Target, a bacterial TfoX N-terminal domain-containing protein: MKRRKGCTEQKMFGGVCFMINGNMCVGPWKGSLIVRLAKEDHEKTQSLPHAKPMDITGRVMKGWARIEPAGISDDDDLKTWIDRAAKHARSLPAK

Starting design, a 74-residue minibinder: MARLKRLIRKIYRLGDEAERRDNDDALHYFAVFLYAISHSAEKIKNDNLTESELKAYISDAQWIVSKIEKALNN

Co-folded model of the target and the binder:
């Protein structure tokens, strides 16, 4: 869980995701981490280690990525991904 | 269970409209829905929800419908 200002926990359909000002930030998914980043960075994000498209639904949404467990096993790597997603979410208008 | 599945079908239709309009706020809620439903897709497909889960998921689906419709209308 994140203790960041404006951060809320949203539970839906047996899962949980973390929102900043109503914009989804991150969500755990079966050992992986789902992150929302800028649409403009979608392909750049895919060039990073262990970053894959969010393909868990049969649809690929630009900006959304799934970080494999190897990419978040180190606490510093996990923090880095969360910080990136939080920065993006804070840049968006409140919902 | 039939009510939940009708709501889910509606959400996919709204998501298709959001894609046609390239409406970022509607697409955000559609993506949230897609992420969330992926946790329970197999249970829903197999009609394997408790009454408590079904009630909660109907409420969740109604919330998503409301958010997408609001975004598409503004």
């Amino acid at each position: 869980m994140k203790r960041r200002k404006g951060c809320t926990e949203q539970k839906m359909f047996g899962g949980v995701c973390f929102m900043i000002n109503g914009n989804m930030c991150v969500g755990p998914w079966k050992g992986s981490l789902i992150v929302r980043l800028a649409k403009e960075d979608h392909e750049k994000t895919q060039s990073l280690p262990h970053a894959k498209p969010m393909d868990i639904t049969g649809r690929v949404m630009k900006g959304w990525a799934r970080i494999e467990p190897a990419g978040i096993s180190d606490d510093d790597d996990l923090k880095t991904w969360i910080d990136r997603a939080a920065k993006h979410a804070r840049s968006l208008p409140a919902k | 269970m039939a009510r939940l599945k009708r709501l889910i079908r509606k959400i996919y239709r709204l998501g298709d409209e959001a894609e046609r309009r390239d409406n970022d706020d509607a697409l955000h809620y559609f993506a949230v829905f897609l992420y969330a439903i992926s946790h329970s897709a197999e249970k829903i497909k197999n009609d394997n929800l408790t009454e408590s889960e079904l009630k909660a998921y109907i409420s969740d689906a109604q919330w998503i419908v409301s958010k997408i419709e609001k975004a598409l209308n503004n």

The site combined a largely nonpolar stretch of strands and loops, including the target's M12, F13, M24, W29 and W64, with its positively charged R36, K39, R59 and K95. The binder laid helix 2 across this surface, while helix 1 reached the target's R59 and helix 3 lay against its M12 and F13.

All the structures and outcomes here came from computation, and none was checked by experiment. Each step altered the best design so far, called the template.

## Step 1: Y35→T

Carrying Y35→T, the binder was predicted to bind better than the starting design. The helix 2 tyrosine had hydrogen-bonded to the target's backbone at V16 and P28. Threonine gave up those bonds and the contact with the target's W29, but still touched its C17, M24, G27 and I34. A small side chain may have let the helix sit more comfortably against the strands. This variant became the template.

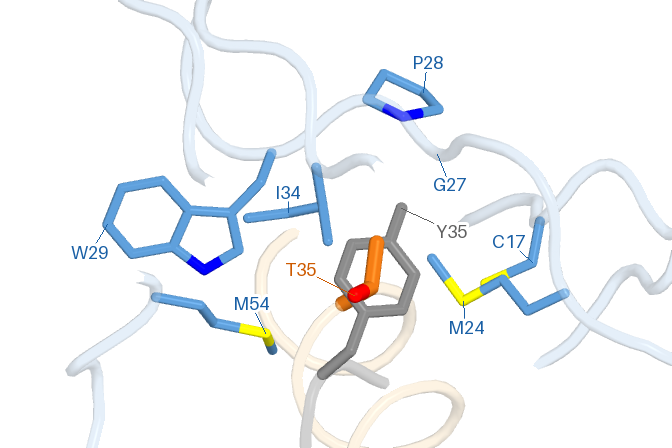
Y35→T near the target's C17, M24, G27 and I34, with the old side chain gray, the new one orange and target residues blue. The close-ups each come from a single predicted structure, whose polar contacts are dashed; a bond that most other predictions lack is treated as absent in the text.

## Step 2: H39→F

Predicted binding after H39→F remained comparable. Both rings, borne on helix 2, lay against the target's G14, G15 and P28, but phenylalanine could not keep histidine's hydrogen bond to the P28 backbone. That bond was apparently dispensable when a flat ring still covered the patch. The template was unchanged.

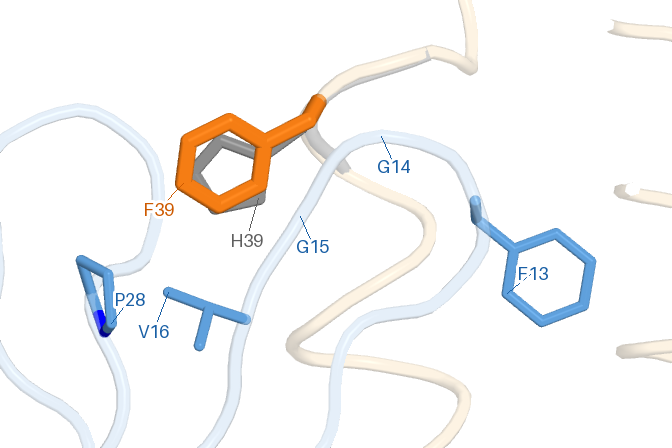
H39→F beside the target's G14, G15 and P28.

## Step 3: L27→F, A36→S, S38→A

Owing to L27→F, A36→S and S38→A, the modelled complex weakened. Along helix 2, F27 still met the target's M61 and S36 its M12, while A38 kept its W29 but lost its K30. The binder's Y57 also lost a hydrogen bond to the target's G14 backbone. Serine may have been a poor partner for nonpolar methionine, though no swap was isolated. All three were dropped.

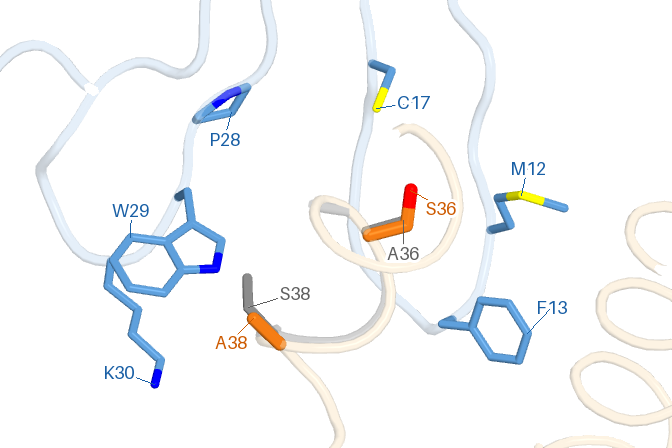
A36→S and S38→A near the target's M12, W29 and K30.

## Step 4: E19→H, L34→Y

Once E19→H and L34→Y were made, the binder was expected to grip the target more tightly than the template did. On helix 1, H19 traded a salt bridge with the target's R59 for a hydrogen bond to its V60 backbone. On helix 2, Y34 kept the target's M54 and I56 and exchanged its T57 for W29, a plausible aromatic partner. Either swap could have supplied the gain, and both entered the template.

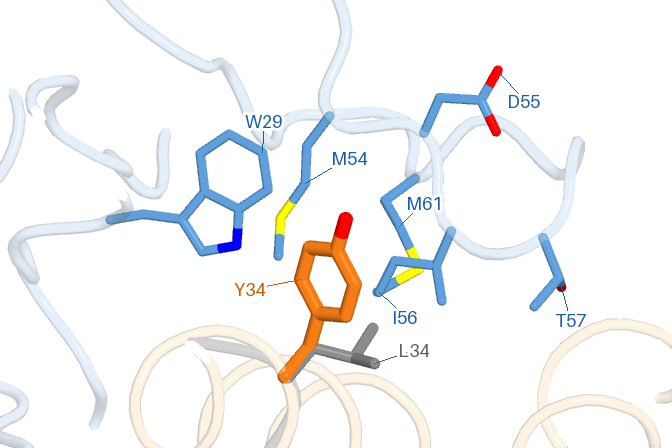
L34→Y among the target's W29, M54, I56 and T57.

## Step 5: H28→D

The H28→D variant's predicted affinity sank below the template's. Aspartate on helix 2 kept the hydrogen bond to the target's M24 backbone and formed salt bridges with its R36 and K95. However, it lost the target's N23, and the binder's D25 lost its own bridge to that lysine. Charge pairing apparently could not replace the fit of the histidine ring, so H28 stayed.

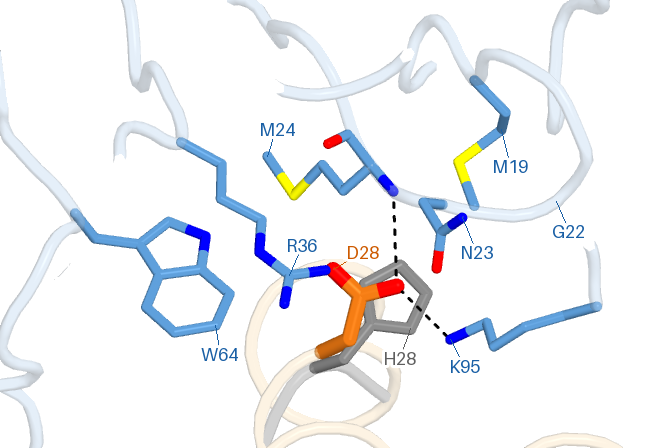
H28→D among the target's N23, M24, R36, W64 and K95.

## Step 6: Y34→L, H39→F

With Y34→L and H39→F, the binder was essentially unchanged in predicted binding. L34 lost the target's W29 and I56 but picked up its T57, while F39 extended from its G14 onto G15 and P28. The binder's D16 also lost its salt bridge to the target's R59. Either tyrosine was not crucial or phenylalanine offset its removal. The template stood.

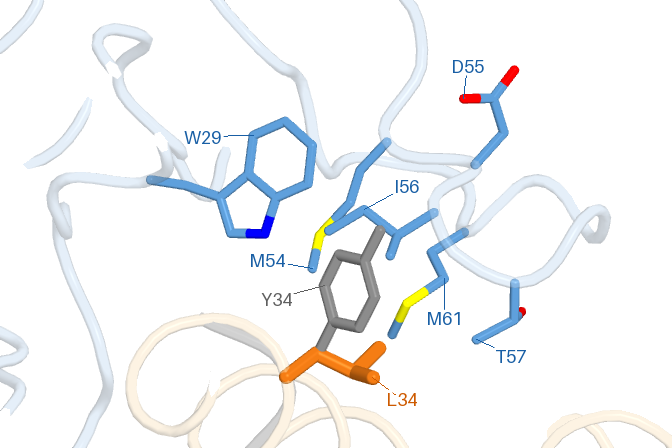
Y34→L near the target's W29, M54, I56 and T57.

## Step 7: F30→R, I37→L, S38→A

After F30→R, I37→L and S38→A, computed binding deteriorated. F30 on helix 2 had rested on the target's I56, whereas arginine lay against its T57 and brought a positive charge close to its R59. L37 and A38 kept their predecessors' partners. Repulsion between the arginines was a plausible cause, though not separately tested. The swaps were discarded.

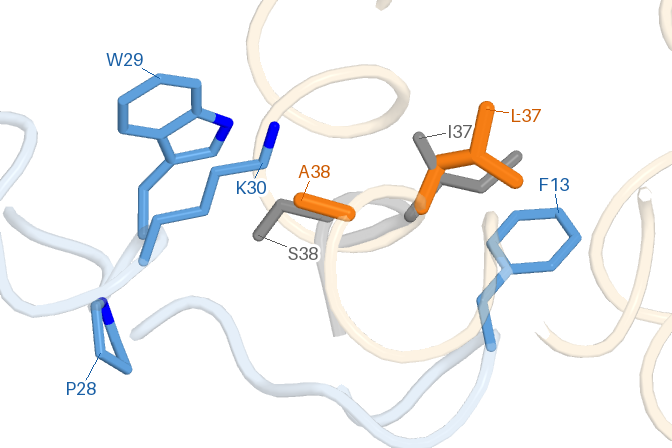
S38→A and I37→L beside the target's F13, W29 and K30.

## Step 8: Y12→F, L27→W, V32→F

With Y12→F, L27→W and V32→F in place, the modelled complex held about as well as before. F12 on helix 1 still touched the target's T57. On helix 2, W27 spread from the target's M61 onto I56, R59 and W64, and F32 left its M24 while reaching Q10, M12 and M19. The contacts did not explain why this broader coverage brought no gain. None was kept.

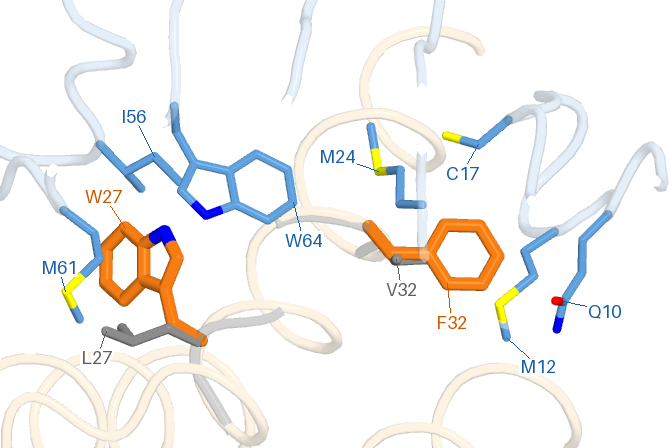
V32→F and L27→W against the target's Q10, M12, C17, I56, M61 and W64.

## Step 9: V32→L, S38→A, D60→R

Once V32→L, S38→A and D60→R were made, the predicted grip was about as tight as the template's. L32 added the target's Q10, M12 and M19 to valine's contacts, and A38 kept its W29 and K30. On helix 3, R60 stayed against the target's M12 and F13 but lost aspartate's hydrogen bond to the F13 backbone. Gains and losses may have cancelled, and the template remained.

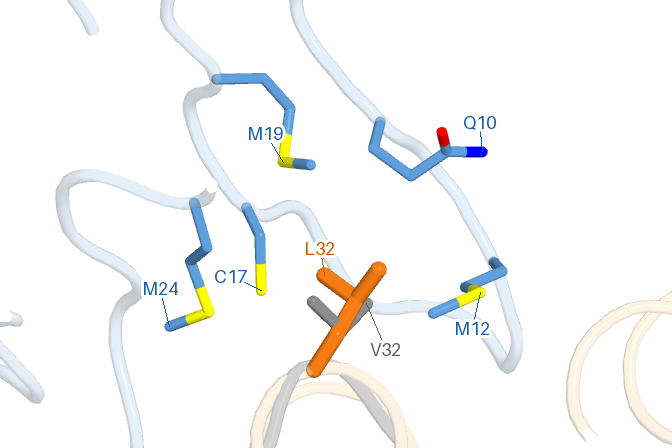
V32→L near the target's Q10, M12, C17, M19 and M24.

## Step 10: A36→L, H39→F, W63→S

The affinity of the variant with A36→L, H39→F and W63→S was predicted to rise above the template's. Alanine had touched only the target's M12, whereas L36 also reached its G15, V16 and C17. F39 covered the target's G14, G15 and P28. On helix 3, S63 left the target's Q10 and only grazed its M12.

Since H39→F alone had been neutral in an earlier template, leucine filling nonpolar space was an attractive explanation, but removing tryptophan could also have helped. All three swaps joined the template.

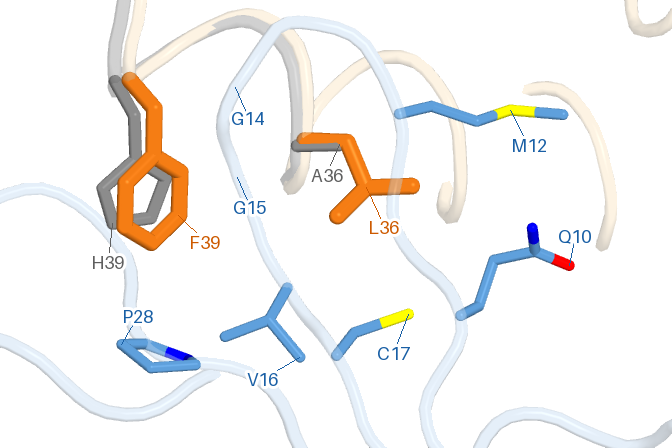
A36→L and H39→F along the target's M12, G14, G15, V16, C17 and P28.

## Step 11: H28→F, A61→V

Carrying H28→F and A61→V, the binder was severely impaired in predicted binding. F28 kept most of histidine's neighbours but lost the target's R36 and the hydrogen bond to its M24 backbone. V61 on helix 3 still touched the target's F13, while the binder's Y57 slipped off its G14. A nonpolar ring may have suited the polar surroundings of position 28 badly, or valine may have crowded helix 3. Neither was retained.

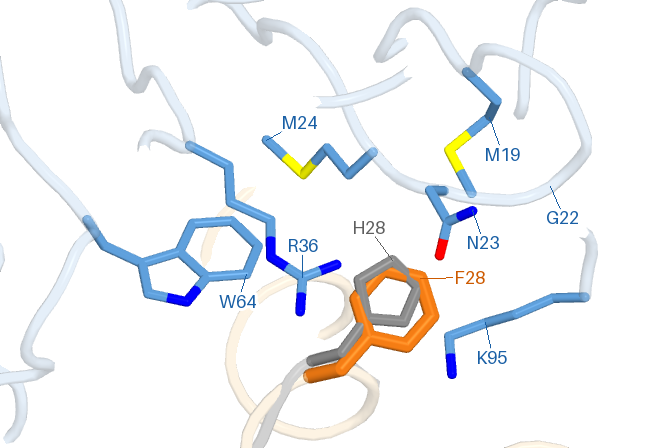
H28→F among the target's N23, M24, R36, W64 and K95.

## Step 12: A31→G, D60→S

Modelled binding after A31→G and D60→S declined. A31 on helix 2 had nestled against the target's M54 and W64, which glycine scarcely reached, and the binder's H28 also lost W64. S60 lacked aspartate's hydrogen bond to the target's F13 backbone. That bond had vanished without net cost in step 9, so suspicion fell more on glycine, which removes a methyl group and tends to loosen helices. The template was kept.

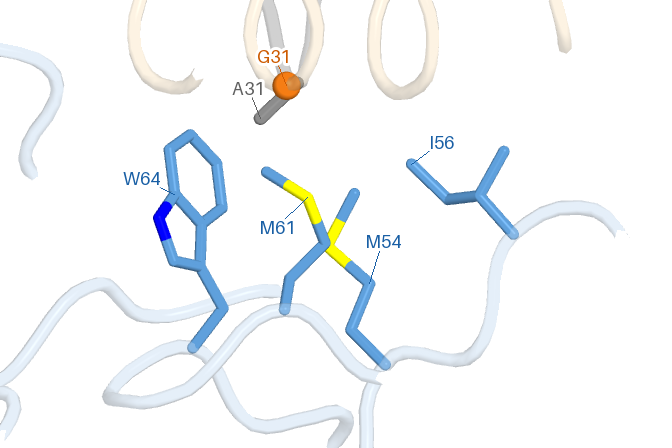
A31→G facing the target's M54, M61 and W64.

## Step 13: H28→Y, L36→W

Owing to H28→Y and L36→W, the predicted complex weakened drastically. No reliable binding arrangement emerged, so the new contacts were unknown. H28 had fitted among the target's N23, M24, R36, W64 and K95, and L36 against its M12 and G15 to C17. Either larger ring might have overfilled its space, and both were rejected.

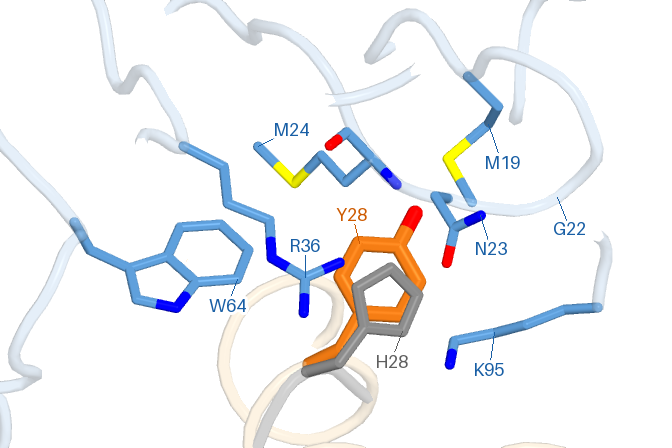
H28→Y near the target's N23, M24, R36, W64 and K95, with the variant laid onto the earlier design's pose.

## Step 14: D16→Q, V32→H, F39→Y

Once D16→Q, V32→H and F39→Y were made, the binder was expected to hold the target far more loosely. Q16 on helix 1 lost the salt bridge to the target's R59 and found no lasting partner. H32 hydrogen-bonded to the target's Q10 but put a polar ring among its C17, M19 and M24. Y39 kept phenylalanine's contacts. The lost charge pair and the added polarity were both possible causes. The template did not change.

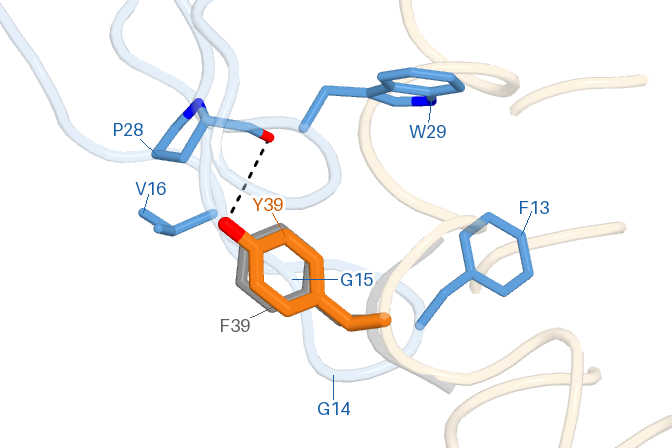
F39→Y beside the target's G14, G15 and P28.

## Step 15: F39→L

The F39→L variant's computed affinity fell below the template's. Phenylalanine had covered the target's G14, G15 and P28, but leucine made no consistent contact with the target. Glycines leave the backbone exposed, and a flat ring probably lay on it better than a branched chain could, which also fitted histidine's earlier parity with phenylalanine. F39 stayed.

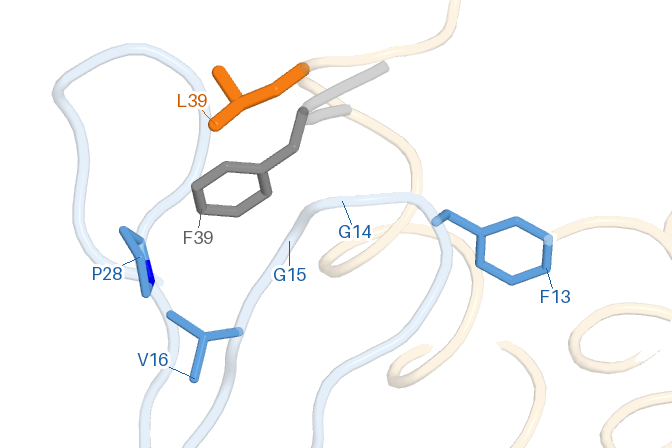
F39→L near the target's G14, G15 and P28.

## Step 16: D16→N, L27→F, I64→V

Bearing D16→N, L27→F and I64→V, the binder was greatly impaired in modelled binding. Uncharged N16 merely brushed the target's T57 and R59. F27 added the target's W64 to M61, and the shorter V64 on helix 3 still met its M12. Losing aspartate echoed step 14, although the same salt bridge had lapsed in step 6 without net harm, so the cause remained uncertain. The swaps were set aside.

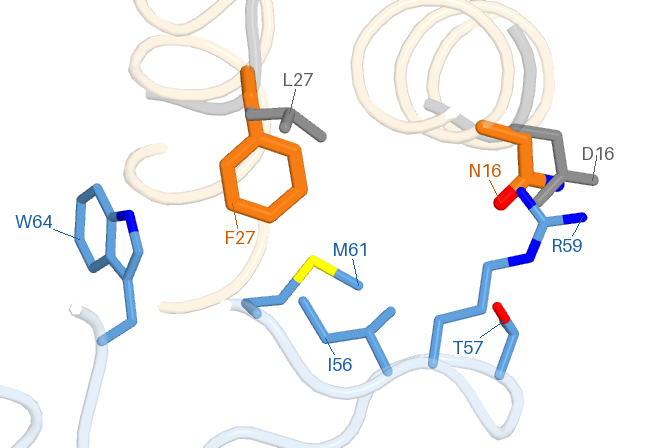
L27→F and D16→N near the target's T57, R59, M61 and W64.

## Step 17: D25→S, Y34→M, A61→N

Following D25→S, Y34→M and A61→N, predicted binding worsened. S25, early in helix 2, could not maintain the salt bridge to the target's K95. M34 lost the target's W29 and M54, settling on its I56 and T57, while N61 placed a polar amide against its F13. Any of these could have contributed, and none was carried forward.

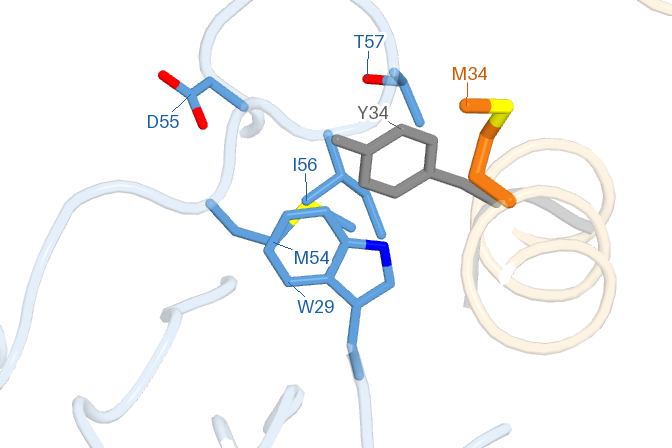
Y34→M among the target's W29, M54, I56 and T57.

## Step 18: F30→Y, F39→M

With F30→Y and F39→M, the computed complex weakened sharply. Y30 moved from the target's I56 to its T57, and M39 kept its G14 and G15 but lost P28. The binder's A31 also parted from the target's M54, and Y34 from its W29. Lost ring coverage and disturbed packing along helix 2 may both have mattered. The template stood.

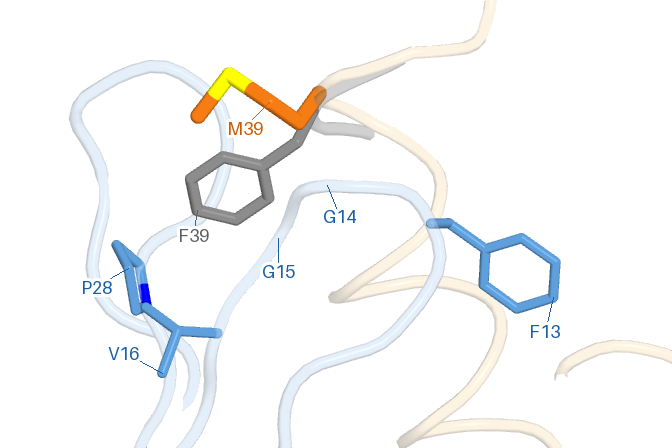
F39→M beside the target's G14, G15 and P28.

## Step 19: A31→G, V32→I

Once A31→G and V32→I were made, the predicted grip was looser than the template's. I32 kept the target's M24 and added its M19, but G31 hardly reached its M54 and W64, and the binder's H28 again lost W64. The resemblance to step 12 pointed toward glycine without isolating it. Both swaps were dropped.

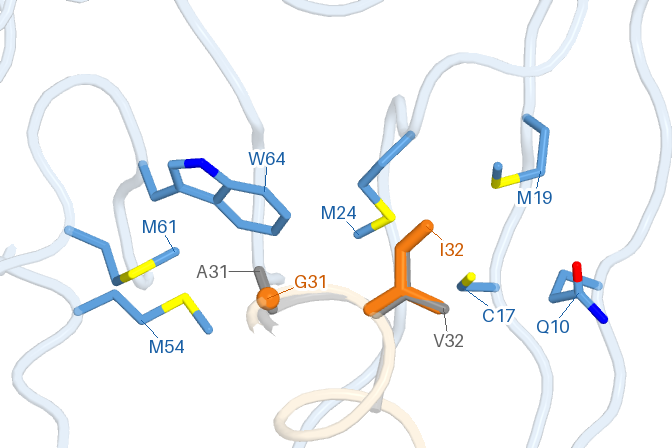
V32→I and A31→G near the target's M19, M24, M54 and W64.

## The final design and the target's preferences

The best design overall came from step 10: MARLKRLIRKIYRLGDEAHRRDNDDALHYFAVFYTLISFSAEKIKNDNLTESELKAYISDAQSIVSKIEKALNN

It carried E19→H, L34→Y, Y35→T, A36→L, H39→F and W63→S. Its interface was modelled with confidence, and its predicted binding was far better than that of the starting design.

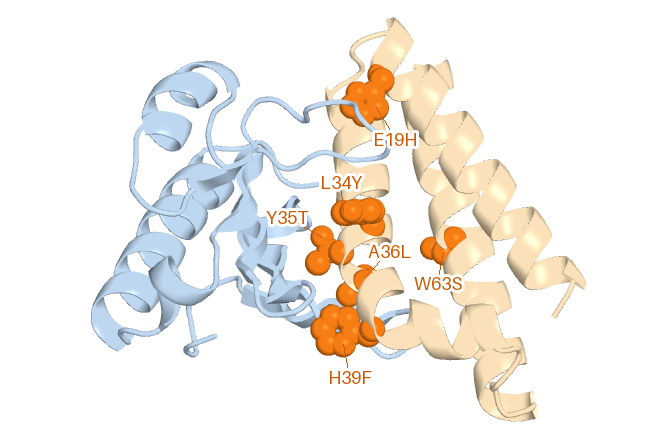
The whole final complex, with the target pale blue, the binder pale orange and side chains that differ from the start as orange spheres.

The predictions favored a helix 2 whose side chains matched the space available. Single swaps gave the clearest evidence: small threonine over tyrosine at binder position 35, histidine over aspartate at 28, and phenylalanine over leucine at 39, against the target's G14, G15 and P28. Grouped swaps suggested alanine at 31, leucine at 36, and F30 and Y34 against the target's I56. Helix 3 covered the target's M12 and F13 through Y57, D60, A61 and I64, and did not need tryptophan at 63.

Around this core, the predictions favored keeping the binder's acidic residues opposite the target's positive charges: D16 with R59, D25 with K95 and, though never swapped, D22 and D24 with K39. Extra bulk at binder positions 27 and 32 brought no evident benefit. On the evidence of grouped swaps, the choices to avoid were larger rings at 28, tryptophan at 36, glycine at 31, tyrosine or methionine at 39, and a positive charge at 30 beside the target's R59.